# Reviewing a minibinder against a bacterial DUF3883 protein

The target was a bacterial DUF3883 domain-containing protein, and the sequence used may represent just one of its domains.

Target sequence: MSKRPEITKMLSLSIRRHINQRNDPRIYWAAEVTFDYGTSNAIRVDFMRFKPVNNTISGIEKGDFYCYEVKSSVEDFHSKNGHNFIGDFNYYVMTENVYRQVKNEIPYKVGVYVPGQKNCRGDWYELRSVKKAARKDRKRSVSEMLLMMFRSAAREIV

Starting minibinder, 93 residues: NLLRRDREILKRAFIDDLADIKDAVRNGRKPSEEAVKKLIQRYALLYRDTNDDDDDDDDDEIFIAILKLLMEDVLERAGMGEYVEEIKRIENR

The two are predicted to dock like this:
Amino acid sequence: MSKRPEITKMLSLSIRRHINQRNDPRIYWAAEVTFDYGTSNAIRVDFMRFKPVNNTISGIEKGDFYCYEVKSSVEDFHSKNGHNFIGDFNYYVMTENVYRQVKNEIPYKVGVYVPGQKNCRGDWYELRSVKKAARKDRKRSVSEMLLMMFRSAAREIV
Amino acid sequence: NLLRRDREILKRAFIDDLADIKDAVRNGRKPSEEAVKKLIQRYALLYRDTNDDDDDDDDDEIFIAILKLLMEDVLERAGMGEYVEEIKRIENR
């Protein structure tokens, strides 16, 4: 186990702020988005963001999913969990120290965010891109991705 | 017309029911006609509430349109496309 709950909390707050910092009503997101729940093939995405081309049905059908996996330690990175990368663009979120240790192990298409400047009002950091993600052919339909994202977001309301 | 909190609860119930249907179909199970009819009834309530009162902005109308798109796609993939035509009838009257 990573034994890094404070680092996990800081990275998670930082990615939430990164996704939601502009309060754009066309950007939808959720934490802990689950697919194939209740099966041996179940997966969970730590953070998922959806960005439509525009706010029309056609623009939504053409939108992109961004998936983020928090890795709080090298041990966490080497675990089997959190490498599913089912979005159009996929990222690890980790400390710069962890990145320096694992950077040669990061899949070609997967990007990386690390903490940059600390926000003066909170216990979170502005994220800095140290590796760009390349577009990946998404296997799941827009409908499935959106539905599972919306289910996770609705659970937070209750 | 529904209060905002009640509308959000109905949206949540619709999303959960639709996700359960999608998961059933993905696992090789056919959803019951009763479950599908219940889903369509929830959609009808959301559609009517949104169209009867313009107190929410265009974002809520667009969100309901997205929920319809998701419902129709799940039903088509489930081989229950006849219910998609029922949805069109709800919106026309």

The site centered on a target helix carrying S143, E144, L146, L147, F150, R151 and A154, with Y28, N55, I57 and I60 nearby. It offered a largely hydrophobic surface bordered by charged and polar groups, which the starting binder met with helices 1 and 3.

Every structure and binding outcome here was computed rather than measured. Each mutant was built from and compared with the template, meaning the best design up to that point.

## 1. L18A

The predicted verdict on L18A was neutral. In binder helix 1, L18 had rested against target L147, which the shorter alanine only grazed. The salt bridge from binder D23 to target R151 also disappeared, while binder I62 and I66 picked up target Y28 and L146, respectively. These gains may have offset the losses. The template stayed unchanged.

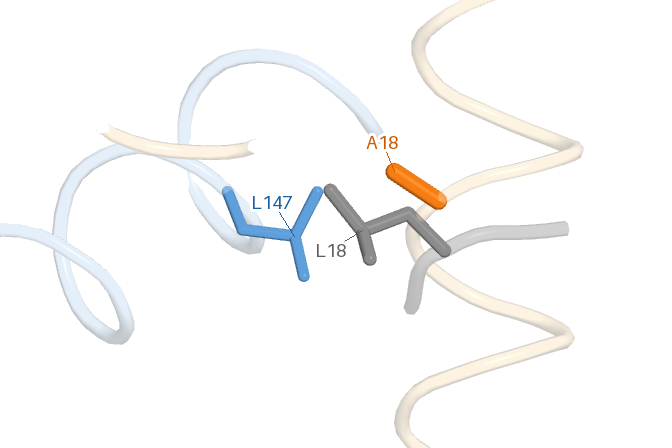
Binder L18A beside target L147, with the old side chain in gray, the new one in orange and target residues in blue. Only one of the repeated predictions is pictured each time, with dashes for its possible hydrogen bonds; some don't hold up in repeat predictions, and the text doesn't count them.

## 2. A65I

For A65I, the modelled binding verdict was unfavorable. The small A65 in binder helix 3 had sat against target I57, but with isoleucine there the complex could not be placed reliably. A larger, beta-branched side chain may have crowded this close approach, although no dependable structure was available to show it. Alanine was kept.

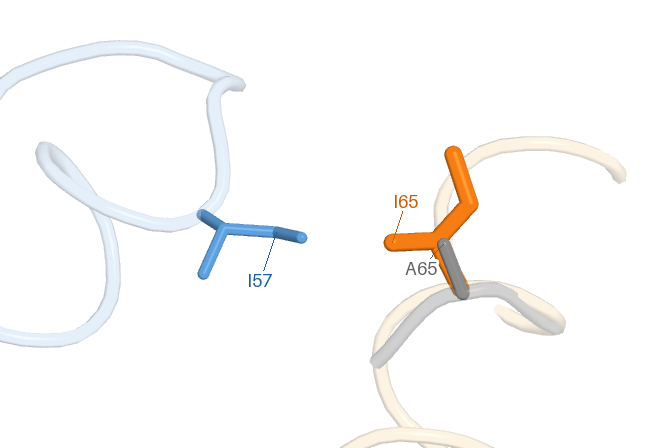
Binder A65I shown with target I57.

## 3. R12K and I62L

Together, R12K and I62L were predicted to bind far more tightly than the template. In binder helix 1, K12 retained the arginine's contacts with target A154 and V158 and also reached I157. In helix 3, L62 remained against target N55 and added T56. Binder D73 lost its hydrogen bond to target S143.

Both mutations preserved chemical character while changing shape, so a better fit at the edges of the site was a plausible explanation. Neither was tested alone, leaving their separate contributions unknown. This mutant became the template.

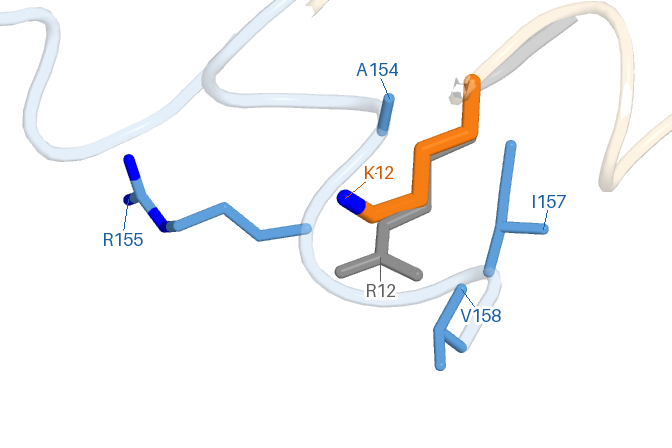
Binder R12K with target A154, R155, I157 and V158.

## 4. A19M

A19M was flagged for a large predicted loss of affinity. Binder A19, in helix 1, had lain against target L147 and R151. Methionine kept both and extended to M148, but the salt bridges from binder D16 and D20 to target R151 were lost, as was the packing of binder K22 on target E144. The extra bulk probably disturbed how helix 1 sat against the charged rim, outweighing the added hydrophobic contact. The mutation was dropped.

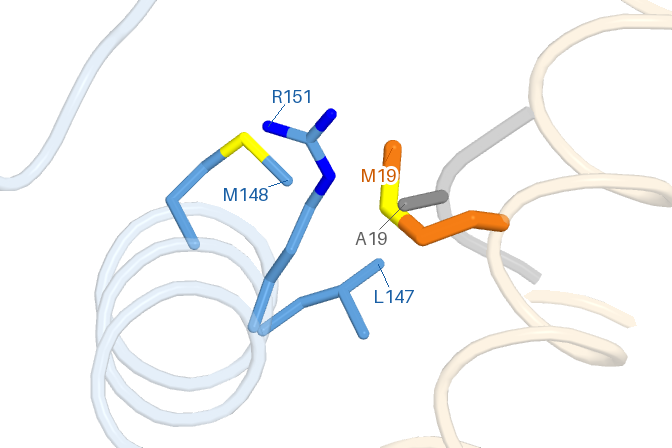
Binder A19M with target L147, M148 and R151.

## 5. K22P

The computed verdict on K22P was unfavorable. From binder helix 1, K22 had lain along target E144, L147 and M148 and formed a salt bridge with E144. Proline retained only M148. Binder R26 gained a salt bridge to target E144, but binder D16 and D20 lost theirs to target R151.

Proline has little reach and lacks the backbone NH that helps hold a helix together, and either feature could have contributed. The template kept its lysine.

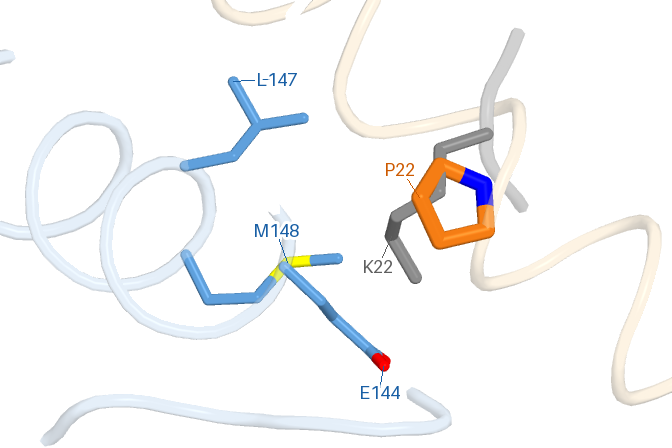
Binder K22P with target E144, L147 and M148.

## 6. K22Y

K22Y was expected to bind more tightly than the template. Tyrosine preserved the lysine's packing against target E144, L147 and M148, replacing the salt bridge to E144 with a hydrogen bond. In helix 3, binder R77 gained a hydrogen bond to target S141.

The bridges from binder D16 and D20 to target R151 vanished here too, so losing them did not necessarily hurt. Taken with the proline mutant, this suggested that position 22 benefited more from covering the target surface than from carrying a positive charge. K22Y joined the template.

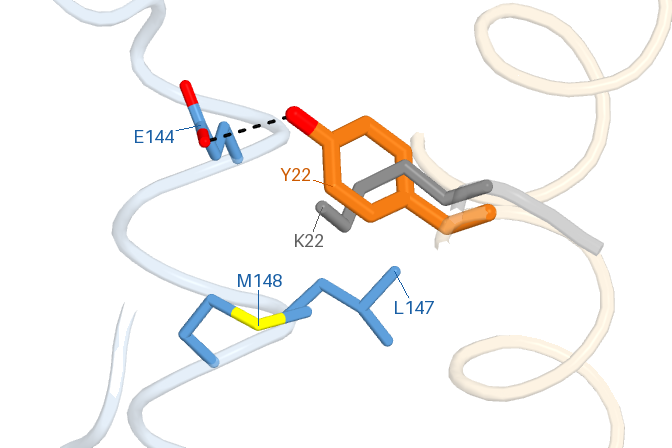
Binder K22Y with target E144, L147 and M148.

## 7. E8Q and I15V

The pairing of E8Q and I15V drew a flag for a large predicted affinity loss. Both lay in binder helix 1. E8 had made no consistent target contact, and Q8 only brushed target I157. V15 packed against target F150 and R151, as isoleucine had.

On helix 3, binder D73 lost its packing against target S143, and binder R77 lost its hydrogen bond to target S141. The small local changes did not readily explain so large a decline, and neither mutation could be singled out. The template was retained.

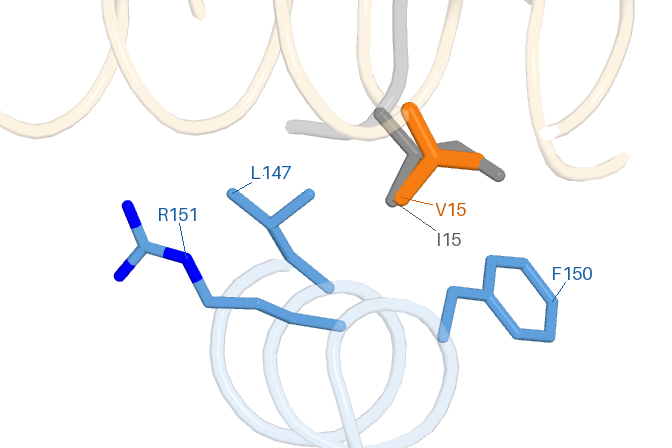
Binder I15V with target L147, F150 and R151.

## 8. E8Q, L67S and E91T

For E8Q, L67S and E91T combined, the modelled binding verdict was favorable. Binder Q8 again just brushed target I157. In helix 3, L67 had packed against target F150, which serine scarcely reached. Position 91, in helix 4, had no lasting target contact before or after.

The binder also shifted on the target. Its L62 gained target I27 and Y28, and its I15 moved from target R151 to A154. Binder A19 left target L147, and binder Y22 lost its hydrogen bond to target E144. A smaller residue at 67 may have allowed this reseating, but the mutant did not isolate that effect. All three mutations were carried into the template.

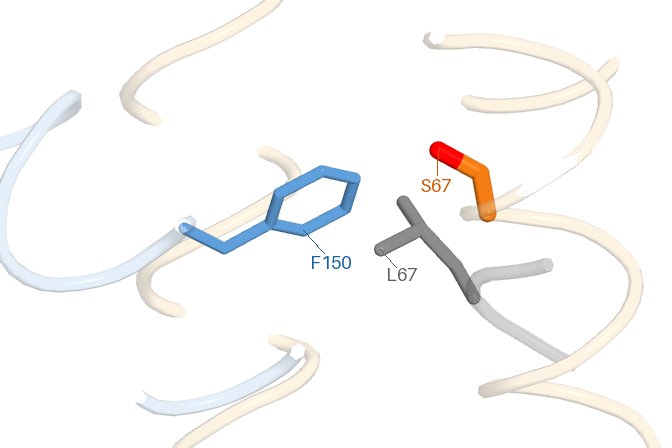
Binder L67S beside target F150.

## 9. F63Y

F63Y was predicted to bind far more loosely than the template. Binder F63, in helix 3, had packed against target F150. Tyrosine kept that contact and added packing and a backbone hydrogen bond with target Y28. However, binder K12 lost its hydrogen bond to the backbone of target A154, binder L62 left target I27, and binder A65 left target N55.

The added hydroxyl may have fitted poorly in these hydrophobic surroundings and nudged both helices out of position. Phenylalanine was kept.

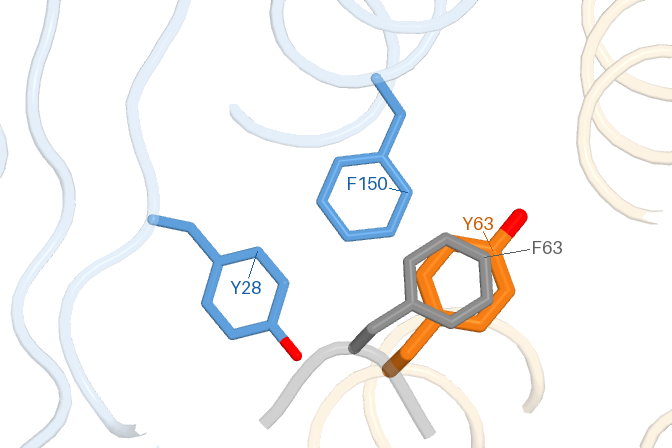
Binder F63Y with target Y28 and F150.

## 10. L70W

L70W raised a flag for a large computed loss of affinity. Binder L70, in helix 3, had nestled against target S143, L146 and F150. With tryptophan, no trustworthy binding arrangement emerged. The rigid indole was probably too large for the space that leucine filled, though this remained an inference. The template did not change.

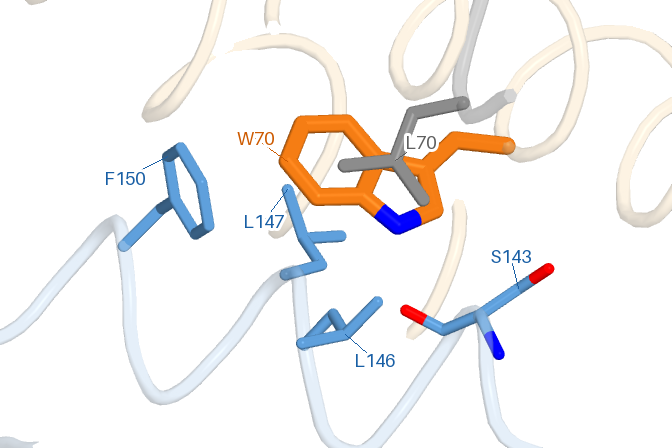
Binder L70W with target S143, L146, L147 and F150.

## 11. D59G and F63Y

The predicted verdict on D59G with F63Y was strongly unfavorable. In binder helix 3, D59 had only skimmed target P25, whereas G59 made a backbone hydrogen bond to target Y28. Binder Y63 again added its own contacts with target Y28 while staying against F150.

As with F63Y alone, binder K12 lost its hydrogen bond to target A154, and binder L62 left target I27. The tyrosine could have accounted for the decline, and glycine did not rescue it. Both mutations were discarded.

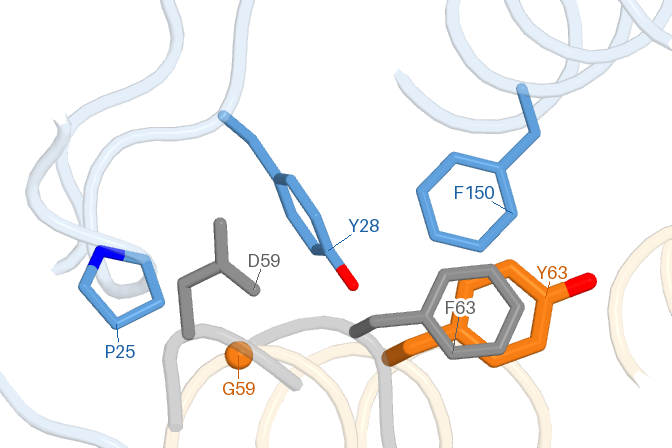
Binder F63Y and D59G with target P25, Y28 and F150.

## 12. V36A, D58E and F63Y

The combination of V36A, D58E and F63Y was expected to bind far more weakly than the template. Position 36, in binder helix 2, had no regular target contact with either residue. In a binder loop, the longer E58 packed against target P25, which aspartate had hardly reached. Binder Y63 lay against target F150 alone, as phenylalanine had.

Binder K12 once more lost its hydrogen bond to target A154, and binder R77 lost its own to target S143. Every mutant containing Y63 had now fared much worse, pointing to tyrosine as the shared liability. None of these mutations was kept.

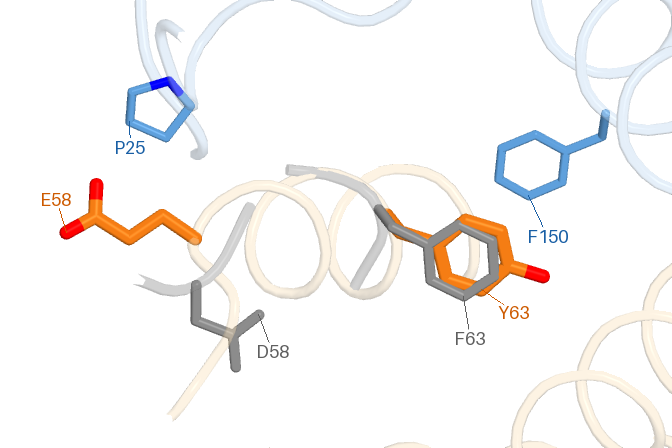
Binder F63Y and D58E with target P25 and F150.

## 13. N92R

N92R was flagged as making little difference to predicted affinity. Neither asparagine nor arginine at this position in binder helix 4 engaged the target consistently. Binder R77 lost its hydrogen bond to target S143, suggesting that this bond was dispensable. The template stayed as it was.

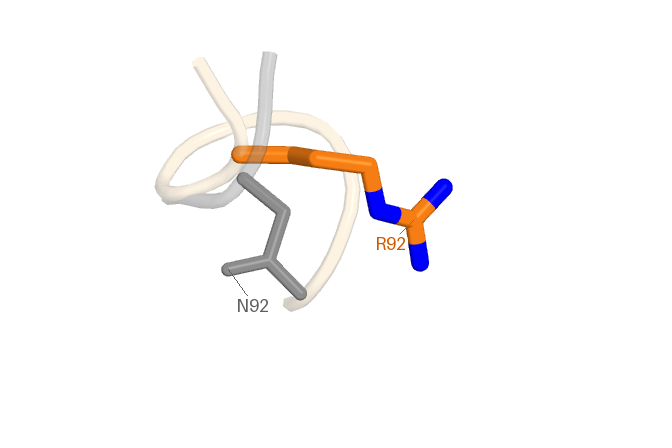
Binder N92R, with no target residue near enough to be drawn.

## 14. D23Q

For D23Q, the computed binding verdict was strongly unfavorable. Binder D23, in helix 1, had formed a salt bridge with target R151. The neutral glutamine instead packed against target Y37 and hydrogen-bonded to its backbone.

Losing the charge pair was the likeliest cause. The same bridge had disappeared in the L18A mutant without an evident penalty, so its importance may have depended on the shifted pose. Aspartate was retained.

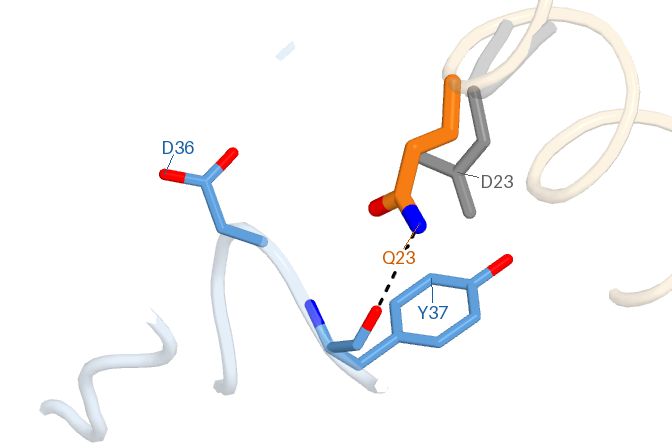
Binder D23Q with target D36 and Y37, with the old binder superimposed on the new pose.

## 15. I15V

On its own, I15V was predicted to bind about as well as the template. Although shorter by one carbon, valine preserved this helix 1 position's packing against target F150 and A154. The template already contained Q8, so the pair that had fared badly in mutant 7 was tolerated here, suggesting that its effect depended on the rest of the binder. With no clear gain, I15 stayed.

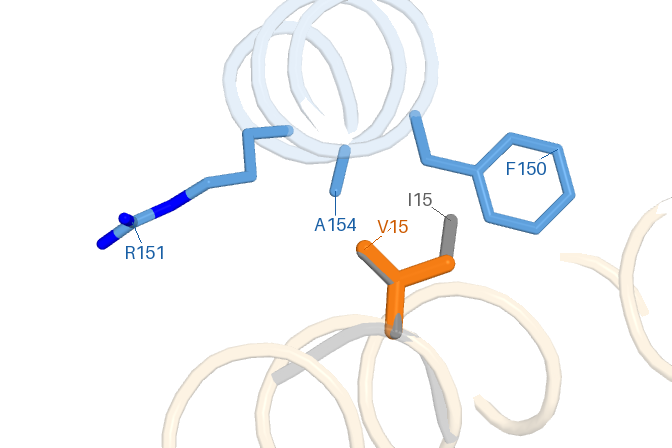
Binder I15V with target F150, R151 and A154.

## 16. L70F

L70F was flagged for a large modelled loss of affinity. Replacing the helix 3 leucine that fitted against target S143, L146 and F150 again left no reliably placed complex. Phenylalanine is smaller than tryptophan, but both are flat and rigid, so the space probably suited a compact aliphatic side chain better than a ring. Leucine was kept.

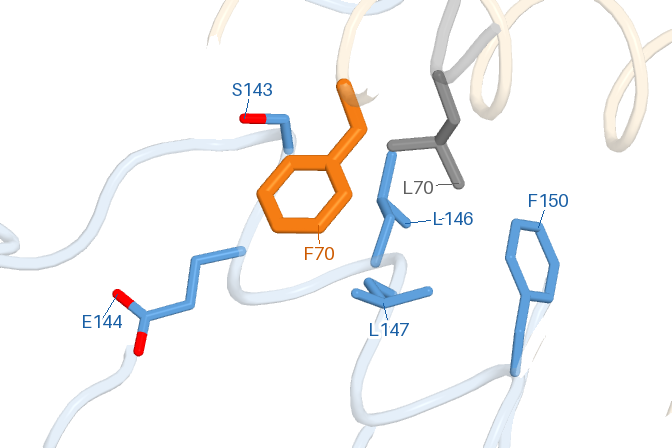
Binder L70F with target S143, E144, L146, L147 and F150.

## The best design and what the target favored

The best design was mutant 8, carrying E8Q, R12K, K22Y, I62L, L67S and E91T. It had a confidently modelled interface and was predicted to bind far better than the starting design.

Final sequence: NLLRRDRQILKKAFIDDLADIYDAVRNGRKPSEEAVKKLIQRYALLYRDTNDDDDDDDDDELFIAISKLLMEDVLERAGMGEYVEEIKRITNR

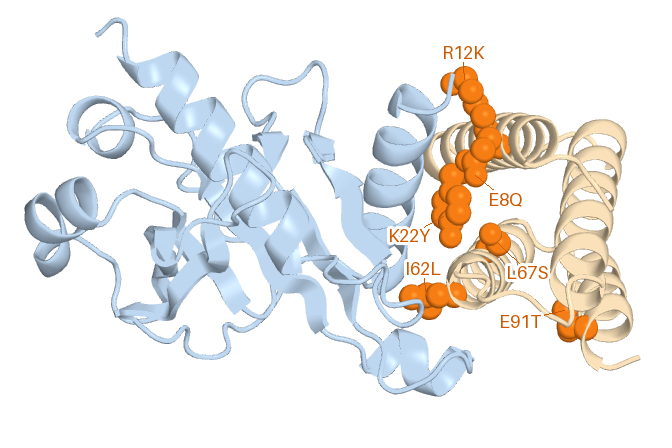
The whole final complex, with the target in pale blue, the binder in pale orange and side chains that differ from the start as orange spheres.

The predictions favored a closely fitted hydrophobic face around target F150, formed by binder I15, L18, F63, I66 and L70. Position 63 preferred phenylalanine to tyrosine, and position 70 preferred leucine to either aromatic tried. Valine was tolerated at 15 in the final background, as was alanine at 18 in the starting one. Binder L62 extended the face toward target I27, Y28 and P52, and binder L69 covered target I57 and I60, although neither leucine's contribution was isolated.

Around the rim, the models favored tyrosine at binder position 22 against target L147 and aspartate at 23 opposite target R151. Binder K12 hydrogen-bonded to the backbone of target A154, a bond missing from every F63Y mutant. Alanine was preferred at the close approaches of binder positions 19 and 65. The changes the predictions argued against were added bulk at 19, 65 or 70, a hydroxyl at 63, proline at 22 and removal of the negative charge at 23.